# Fitting an antibody to the helical face of HypC

How does an antibody grip a surface where acids, arginines and leucines lie within a few helical turns of one another? Charged groups are costly to remove from water unless they find partners, while nonpolar groups need a close fit. Hydrogenase maturation factor HypC from Azotobacter chroococcum mcd 1 poses both problems at one site.

Target sequence: MCLAIPVRIEELLDEQSAVACIGGLRKTINVALLDDLKVGDYVILHVGFALQKLDEAEARRTLALLAELGQLAEAEQAAQGDAS

Starting antibody Fv: VH: EVQLVESGGGLVQPGGSLRLSCAASGFKFKFKLTNWVRQAPGKGLEWVGEINSEADGGTTHYAESVKGRFTISRDDSKNSLYLQMNSLKTEDTAVYYCAREGIIRTGGSKTLGLSNPWGQGTTVTVSS VL: DIVMTQTPLSLSVTPGQPASISCKSSQSVVNSNGNTLLNWVLQKPGQSPQRLIYEVSNRDSGVPDRFSGSGSGTDFTLKISRVEAEDVGVYYCMQNLGLITFGQGTKLEIK

In silico complex, binder last:
Amino acid sequence: MCLAIPVRIEELLDEQSAVACIGGLRKTINVALLDDLKVGDYVILHVGFALQKLDEAEARRTLALLAELGQLAEAEQAAQGDAS
Amino acid sequence: EVQLVESGGGLVQPGGSLRLSCAASGFKFKFKLTNWVRQAPGKGLEWVGEINSEADGGTTHYAESVKGRFTISRDDSKNSLYLQMNSLKTEDTAVYYCAREGIIRTGGSKTLGLSNPWGQGTTVTVSS
Amino acid sequence: DIVMTQTPLSLSVTPGQPASISCKSSQSVVNSNGNTLLNWVLQKPGQSPQRLIYEVSNRDSGVPDRFSGSGSGTDFTLKISRVEAEDVGVYYCMQNLGLITFGQGTKLEIK
């Protein structure tokens, strides 16, 4: 079972793109798989794509788990799909 | 030895304010999701709110019954949590506990859960 | 919010006899990774709450093996195979999938 990384939607650009806050930075992500997104929603991010909306409380616990494990920065990078 | 100690409880009139503290020893709050839970006299446990670590933004969430009146904060340099209670009502009369969420490892997976011990509690009485 | 409903709300048990407490959730308490976030908490008289069972059936450290948890879906059970005097207190089921909510509590007393 893999941990997913939730990100918060900060701006809706069009039907395929949104701006999310990842690690304190604004990044554009692909939201084409989801409907009815709103600013402030949390979504699961995988390789640049938002896969599903997530309950805010579950999102907070996932982020807290990653922080407690010391894995938050690594997980943020992997979820964006930027691997060197 | 892991220990949490709540303080700051007392008698206050309706409409008043009170600030509770929770001091930890034997572990650090720095990376932990933490919670306040209360228990009115003769009643069950009621979740009050949570604050996440600074690593994930220090976000807070509250029970609807206290939203807008209570504020949770943390000071990781003092290893302490705070509950600011404003516009107090008689139904806020309770013992207030703090507790942390810690890592649970089950069958190759990991989650968070409220971990023992909890604090000993501090009593708030809101009465005319 | 996820509503947790316990039955019974009160038990009076002769020492050495079994006890069983039911908890129902208003919706699933399974997270996106398949973990079932259902817990049991005990508050002994005059003491702070303590977690007994996490993720349905896992006993915390120091919890005697006469305590067992089971269940799936939205229906969960805590069983005490042989009640002892030290087991008196109020038992709460609790979920931490969403914002934390507790059941009403079940008071266990000794006859």

The structures and every effect on binding described here come from computation, not from experiment. Residues are numbered sequentially along each chain, not by an antibody scheme. Each variant is built on and compared with the template, the best design so far.

## CDR-H2 and the light-chain loops

Heavy-chain S53 grazes target A67, and light-chain N33 has no steady partner. What happens with heavy-chain S53W and light-chain N33I together? The pair is predicted to impair binding severely. The complex cannot be modelled with confidence, so contacts offer no explanation, and neither replacement can be singled out.

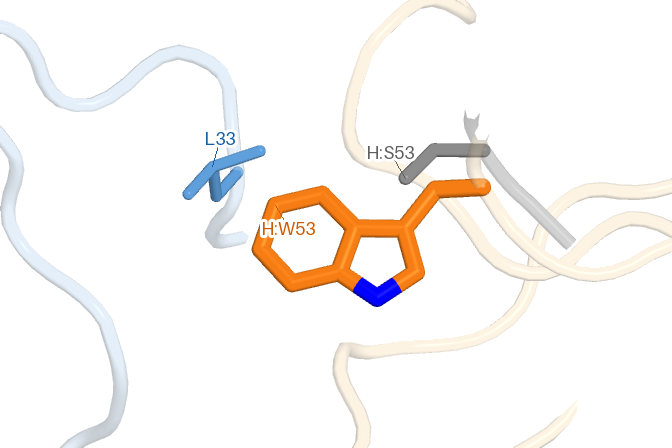
Heavy-chain S53W near target L33, with the old binder laid onto the new pose, the old side chain gray, the new one orange and the target blue. Here and below, any dashes link polar atoms that lie close in one sampled model; the description keeps to bonds found in a majority of the models.

Heavy-chain N52 hydrogen-bonds to the backbone of target R60, so what comes of lengthening it with N52Q? This is predicted to improve binding slightly, and the variant becomes the template. Q52 only brushes R60, but heavy-chain I103 gains contact with target L65, so the benefit may be indirect.

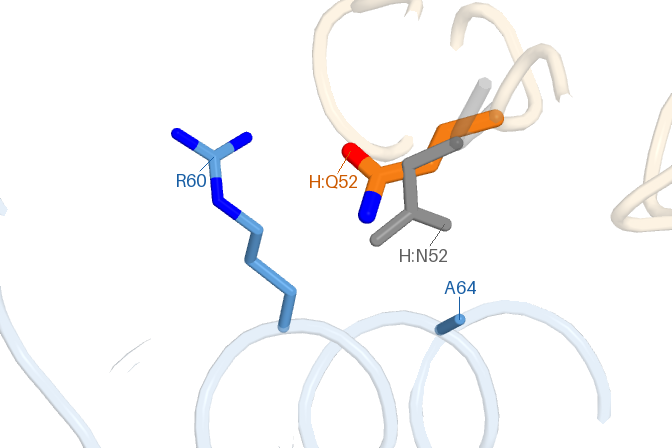
Heavy-chain N52Q with target R60 and A64.

Heavy-chain T59 hydrogen-bonds to target R60, while light-chain L97 rests against target E58. How do heavy-chain T59D and light-chain L97Q fare together? They are predicted to weaken binding and are dropped. Q97 adds a hydrogen bond to E58, but D59 has no steady contact. Losing the threonine's bond may matter, though the two effects cannot be separated.

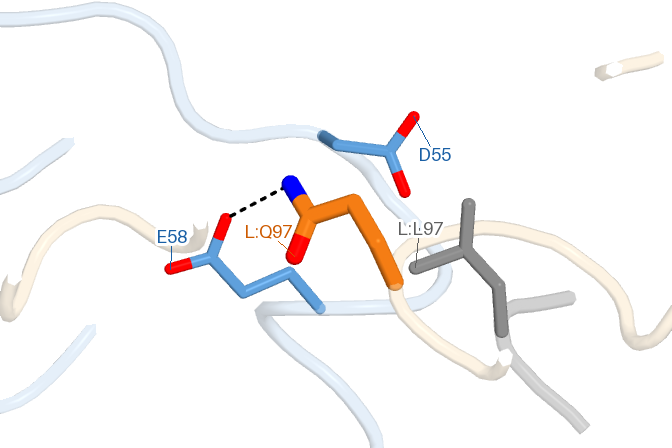
Light-chain L97Q with target D55 and E58.

What about light-chain N33Q/L99W, where N33 has no steady partner and L99 only skims target A57? The combination is predicted to strengthen binding, and both replacements enter the template. Q33 remains unengaged, whereas W99 lies against target E56, A57 and R60. A broad indole can cover the carbon stems of charged residues, a plausible benefit that this pair alone cannot establish.

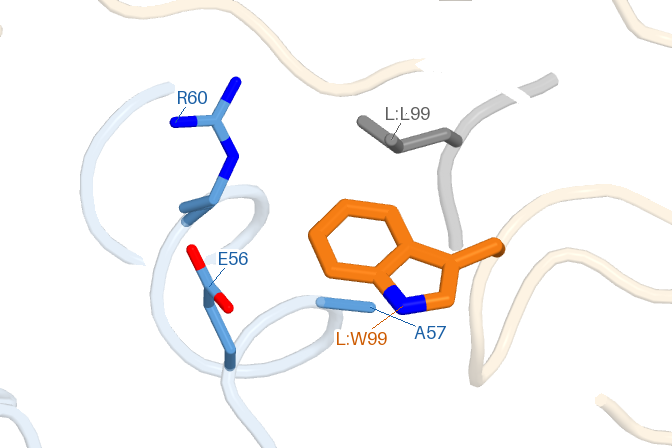
Light-chain L99W with target E56, A57 and R60.

Light-chain L97 touches the acidic target E58. What does a positive charge, L97R, do there? Predicted binding stays about the same, and leucine is retained. The arginine forms salt bridges with target D55 and E58, but these may only repay the cost of shedding water and ordering a flexible side chain.

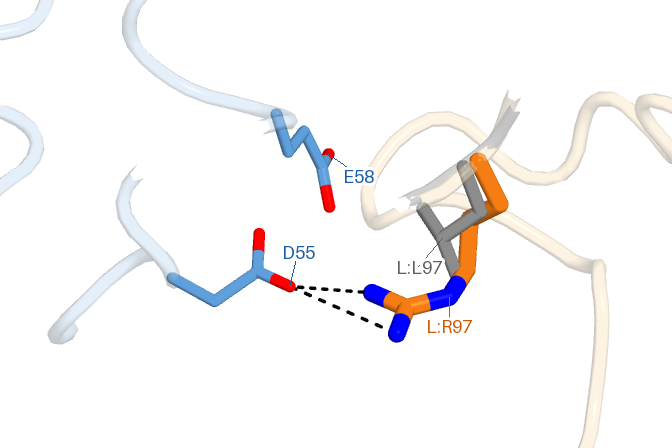
Light-chain L97R with target D55 and E58.

Heavy-chain Q52 now touches target R60 and bonds to its backbone, while heavy-chain D56 touches target L63 and bonds to the backbone of A64. What follows from Q52N/D56A? Little change in binding is predicted, and the template stands. N52 keeps the backbone bond and meets A64, while A56 keeps only the L63 contact. The aspartate's bond thus appears dispensable, at least in this pairing.

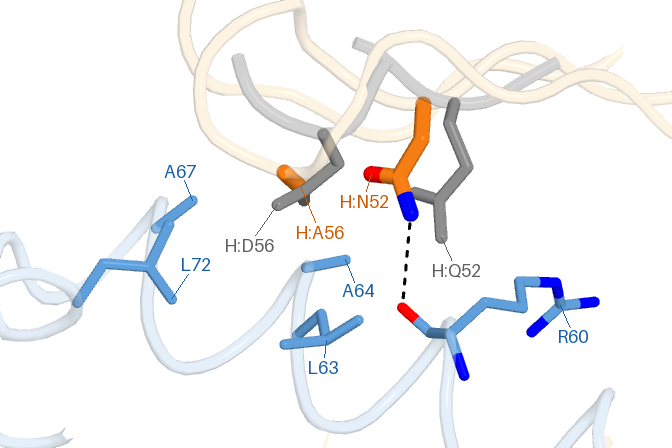
Heavy-chain Q52N/D56A with target R60, L63, A64, A67 and L72.

## The CDR3 loops and the CDR-H1 rim

Heavy-chain K110 lies against target L65 and L69. How does K110L suit these nonpolar neighbours? It is predicted to impair binding, so lysine stays. Leucine touches the same two residues, leaving the loss unexplained by its contacts. Lysine may offer a useful combination of a long carbon stem and a tip that is comfortable in water.

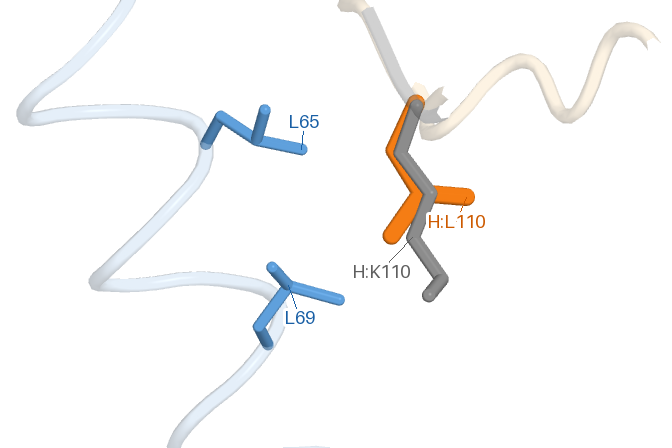
Heavy-chain K110L with target L65 and L69.

Light-chain N96 uses its backbone to hydrogen-bond to target R61. Does the side chain matter, as in N96W? The replacement is predicted to weaken binding and is set aside. Tryptophan keeps the bond and leans on R61, but the salt bridge from heavy-chain E101 to R61 disappears. The ring may disturb the arginine's other partnerships.

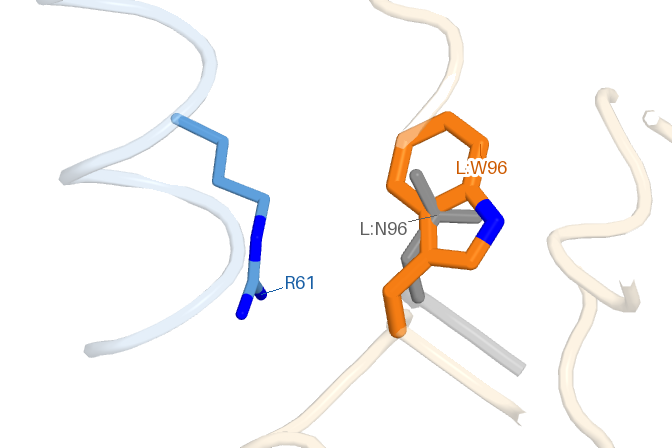
Light-chain N96W with target R61.

Heavy-chain F31 sits against target Q71, so what does the added hydroxyl of F31Y do? Predicted binding is essentially unchanged, as is the template. Tyrosine only grazes target A67 and E68. Heavy-chain E50 gains a salt bridge to target R61 while heavy-chain I103 loses target L65, changes that may cancel.

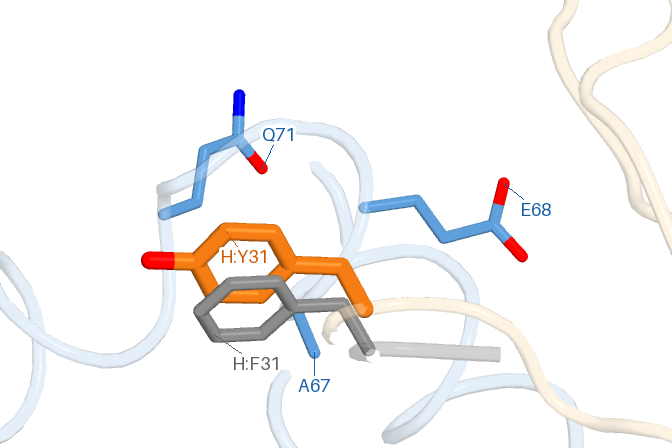
Heavy-chain F31Y with target A67, E68 and Q71.

And if that phenylalanine beside target Q71 becomes a smaller, polar ring, through heavy-chain F31H? This is predicted to improve binding, and H31 joins the template. Histidine makes only glancing contact with target E68, which does not explain the gain. It may simply suit a partly exposed position.

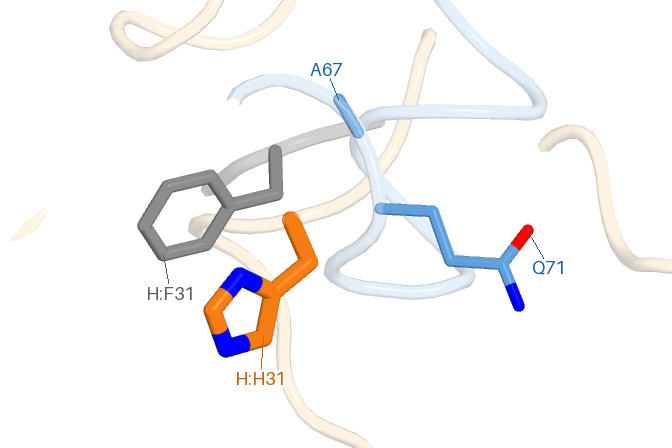
Heavy-chain F31H with target A67 and Q71.

## Around target R60 and R61

Light-chain W99 covers target E56, A57 and R60. What happens with W99L alone? A large weakening of binding is predicted, so tryptophan stays. Leucine scarcely reaches R60, and heavy-chain E50 loses its salt bridge to that arginine. Because light-chain Q33 is unchanged, this variant isolates position 99 and supports the inference that the broad ring is valuable.

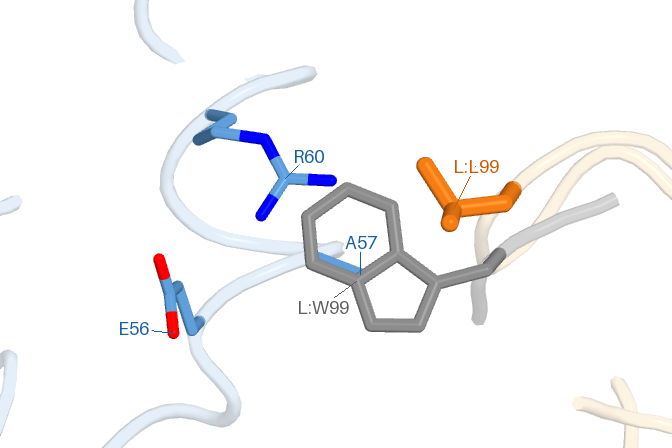
Light-chain W99L with target E56, A57 and R60.

Target R61 forms a salt bridge with heavy-chain E101 and a hydrogen bond with the backbone of light-chain N96. What if both residues shrink, through heavy-chain E101D and light-chain N96S? The pair is predicted to impair binding greatly and is discarded. No reliable model of the complex emerges. Aspartate might fall short of R61, but the serine could also be responsible.

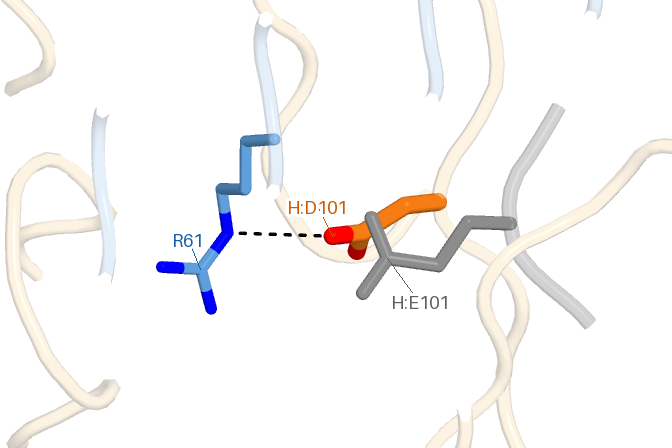
Heavy-chain E101D with target R61.

Light-chain N96 meets target R61 through its backbone, so how does an acid there, N96E, fare? It is predicted to weaken binding sharply, and asparagine remains. Glutamate keeps the bond, touches R61 and adds a salt bridge. However, heavy-chain I103 loses target L65, and heavy-chain L112 trades its packing against R61 for a backbone bond. The new charge pair may come at the expense of the surrounding fit.

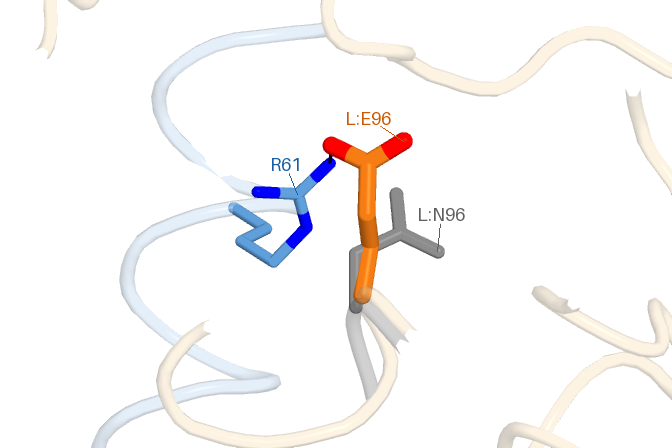
Light-chain N96E with target R61.

## The nonpolar patch around target L65

In the current template, heavy-chain K110 touches target M1 as well as L65 and L69. What does K110L do in this setting? It is again predicted to impair binding and is not kept. Leucine retains these neighbours, but target E68 loses a backbone bond from heavy-chain L33 and contact with heavy-chain L112. Both results suggest that lysine contributes something beyond nonpolar contact.

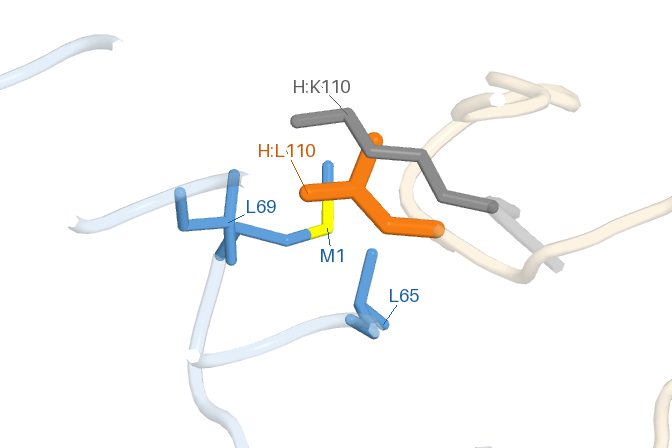
Heavy-chain K110L with target M1, L65 and L69.

Heavy-chain L112 nestles among target R61, A64, L65 and E68. What is the effect of L112Y? The replacement is predicted to weaken binding greatly, so leucine stays. Tyrosine keeps those contacts and hydrogen-bonds to E68, yet heavy-chain L33 loses A64 and E68, and light-chain N96 loses its bond to R61. The larger ring probably pushes neighbouring loops out of position.

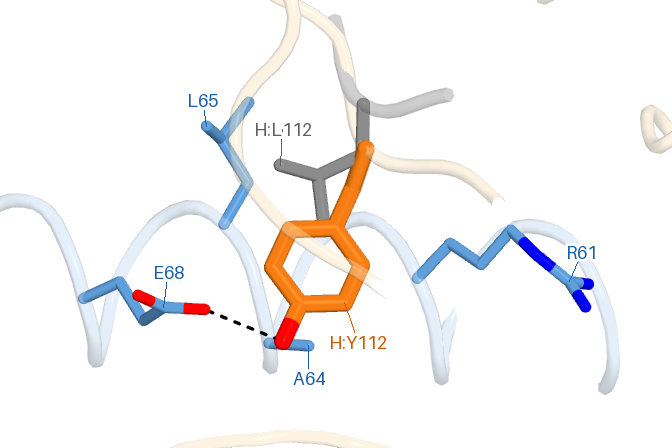
Heavy-chain L112Y with target R61, A64, L65 and E68.

## The charged stretch from target D55 to R61

Heavy-chain Q52 touches target R60 and bonds to its backbone, and light-chain L97 touches target E58. How does heavy-chain Q52N combine with light-chain L97R? Predicted binding hardly moves, and the template is retained. N52 preserves the backbone bond, while R97 pairs with target D55 and E58. Any preference between the two amides seems small, and these salt bridges again bring no evident gain.

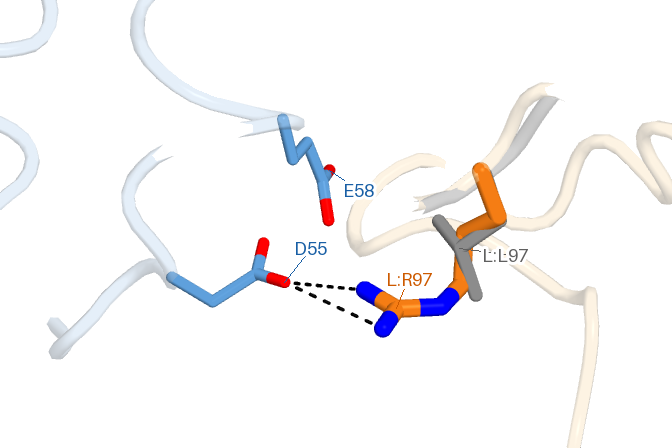
Light-chain L97R with target D55 and E58.

What if the amide bonded to the target R60 backbone gives way to a ring, as in heavy-chain Q52Y? This is predicted to impair binding severely, and glutamine stays. Tyrosine rests against target R60 and A64 without that bond, and heavy-chain L33 loses its hold on A64 and E68. The position seems to favor a compact hydrogen-bonding group over aromatic bulk.

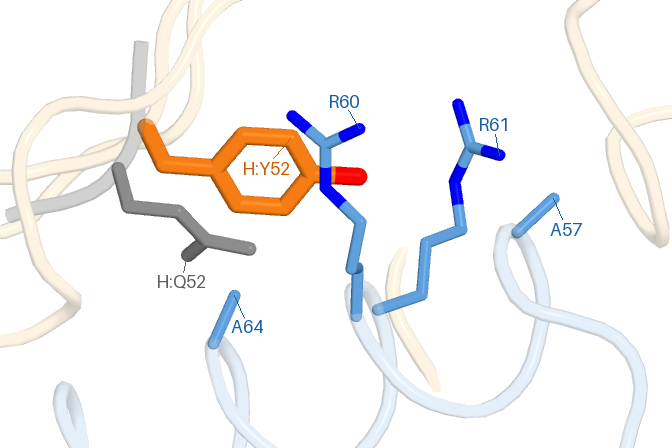
Heavy-chain Q52Y with target A57, R60, R61 and A64.

Heavy-chain E101 forms a salt bridge with target R61. How does the neutral ring of E101Y compare? It is predicted to weaken binding and is left out. Tyrosine touches and hydrogen-bonds to R61, while heavy-chain E50 switches its salt bridge from target R60 to R61. This suggests that the interface does better with an acid available for each arginine.

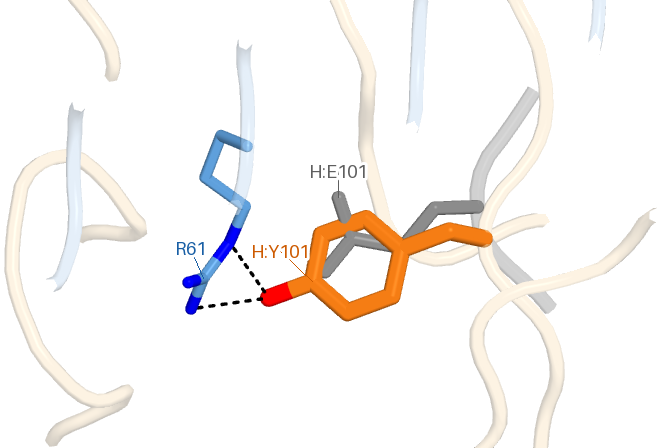
Heavy-chain E101Y with target R61.

## The whole interface

The best design carries heavy-chain F31H/N52Q and light-chain N33Q/L99W. Together these are predicted to improve binding greatly over the start, with moderate confidence in the modelled interface.

Final sequence: VH: EVQLVESGGGLVQPGGSLRLSCAASGFKFKHKLTNWVRQAPGKGLEWVGEIQSEADGGTTHYAESVKGRFTISRDDSKNSLYLQMNSLKTEDTAVYYCAREGIIRTGGSKTLGLSNPWGQGTTVTVSS VL: DIVMTQTPLSLSVTPGQPASISCKSSQSVVNSQGNTLLNWVLQKPGQSPQRLIYEVSNRDSGVPDRFSGSGSGTDFTLKISRVEAEDVGVYYCMQNLGWITFGQGTKLEIK

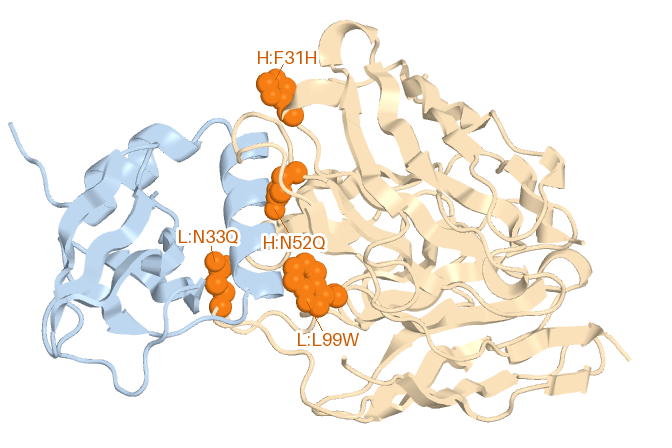
The final complex, with the target pale blue, the binder pale orange and side chains that differ from the start as orange spheres.

What, then, does HypC want from a binder? At its charged stretch, the predictions favor tryptophan at light-chain 99 across target E56, A57 and R60, with heavy-chain E50 and E101 paired to target R60 and R61. They favor an amide at heavy-chain 52, and asparagine over tryptophan or glutamate at light-chain 96. Along the nonpolar patch, the modelled interface rests on heavy-chain I103, K110 and L112, with lysine preferred to leucine at 110. At the rim, histidine is the favored ring at heavy-chain 31, for unclear reasons.

The predictions argue against tyrosine at heavy-chain 52, 101 or 112, and against shrinking light-chain W99 to leucine. They also give no reward for salt bridges added from light-chain 96 or 97, so a new contact should be weighed against what its neighbours lose.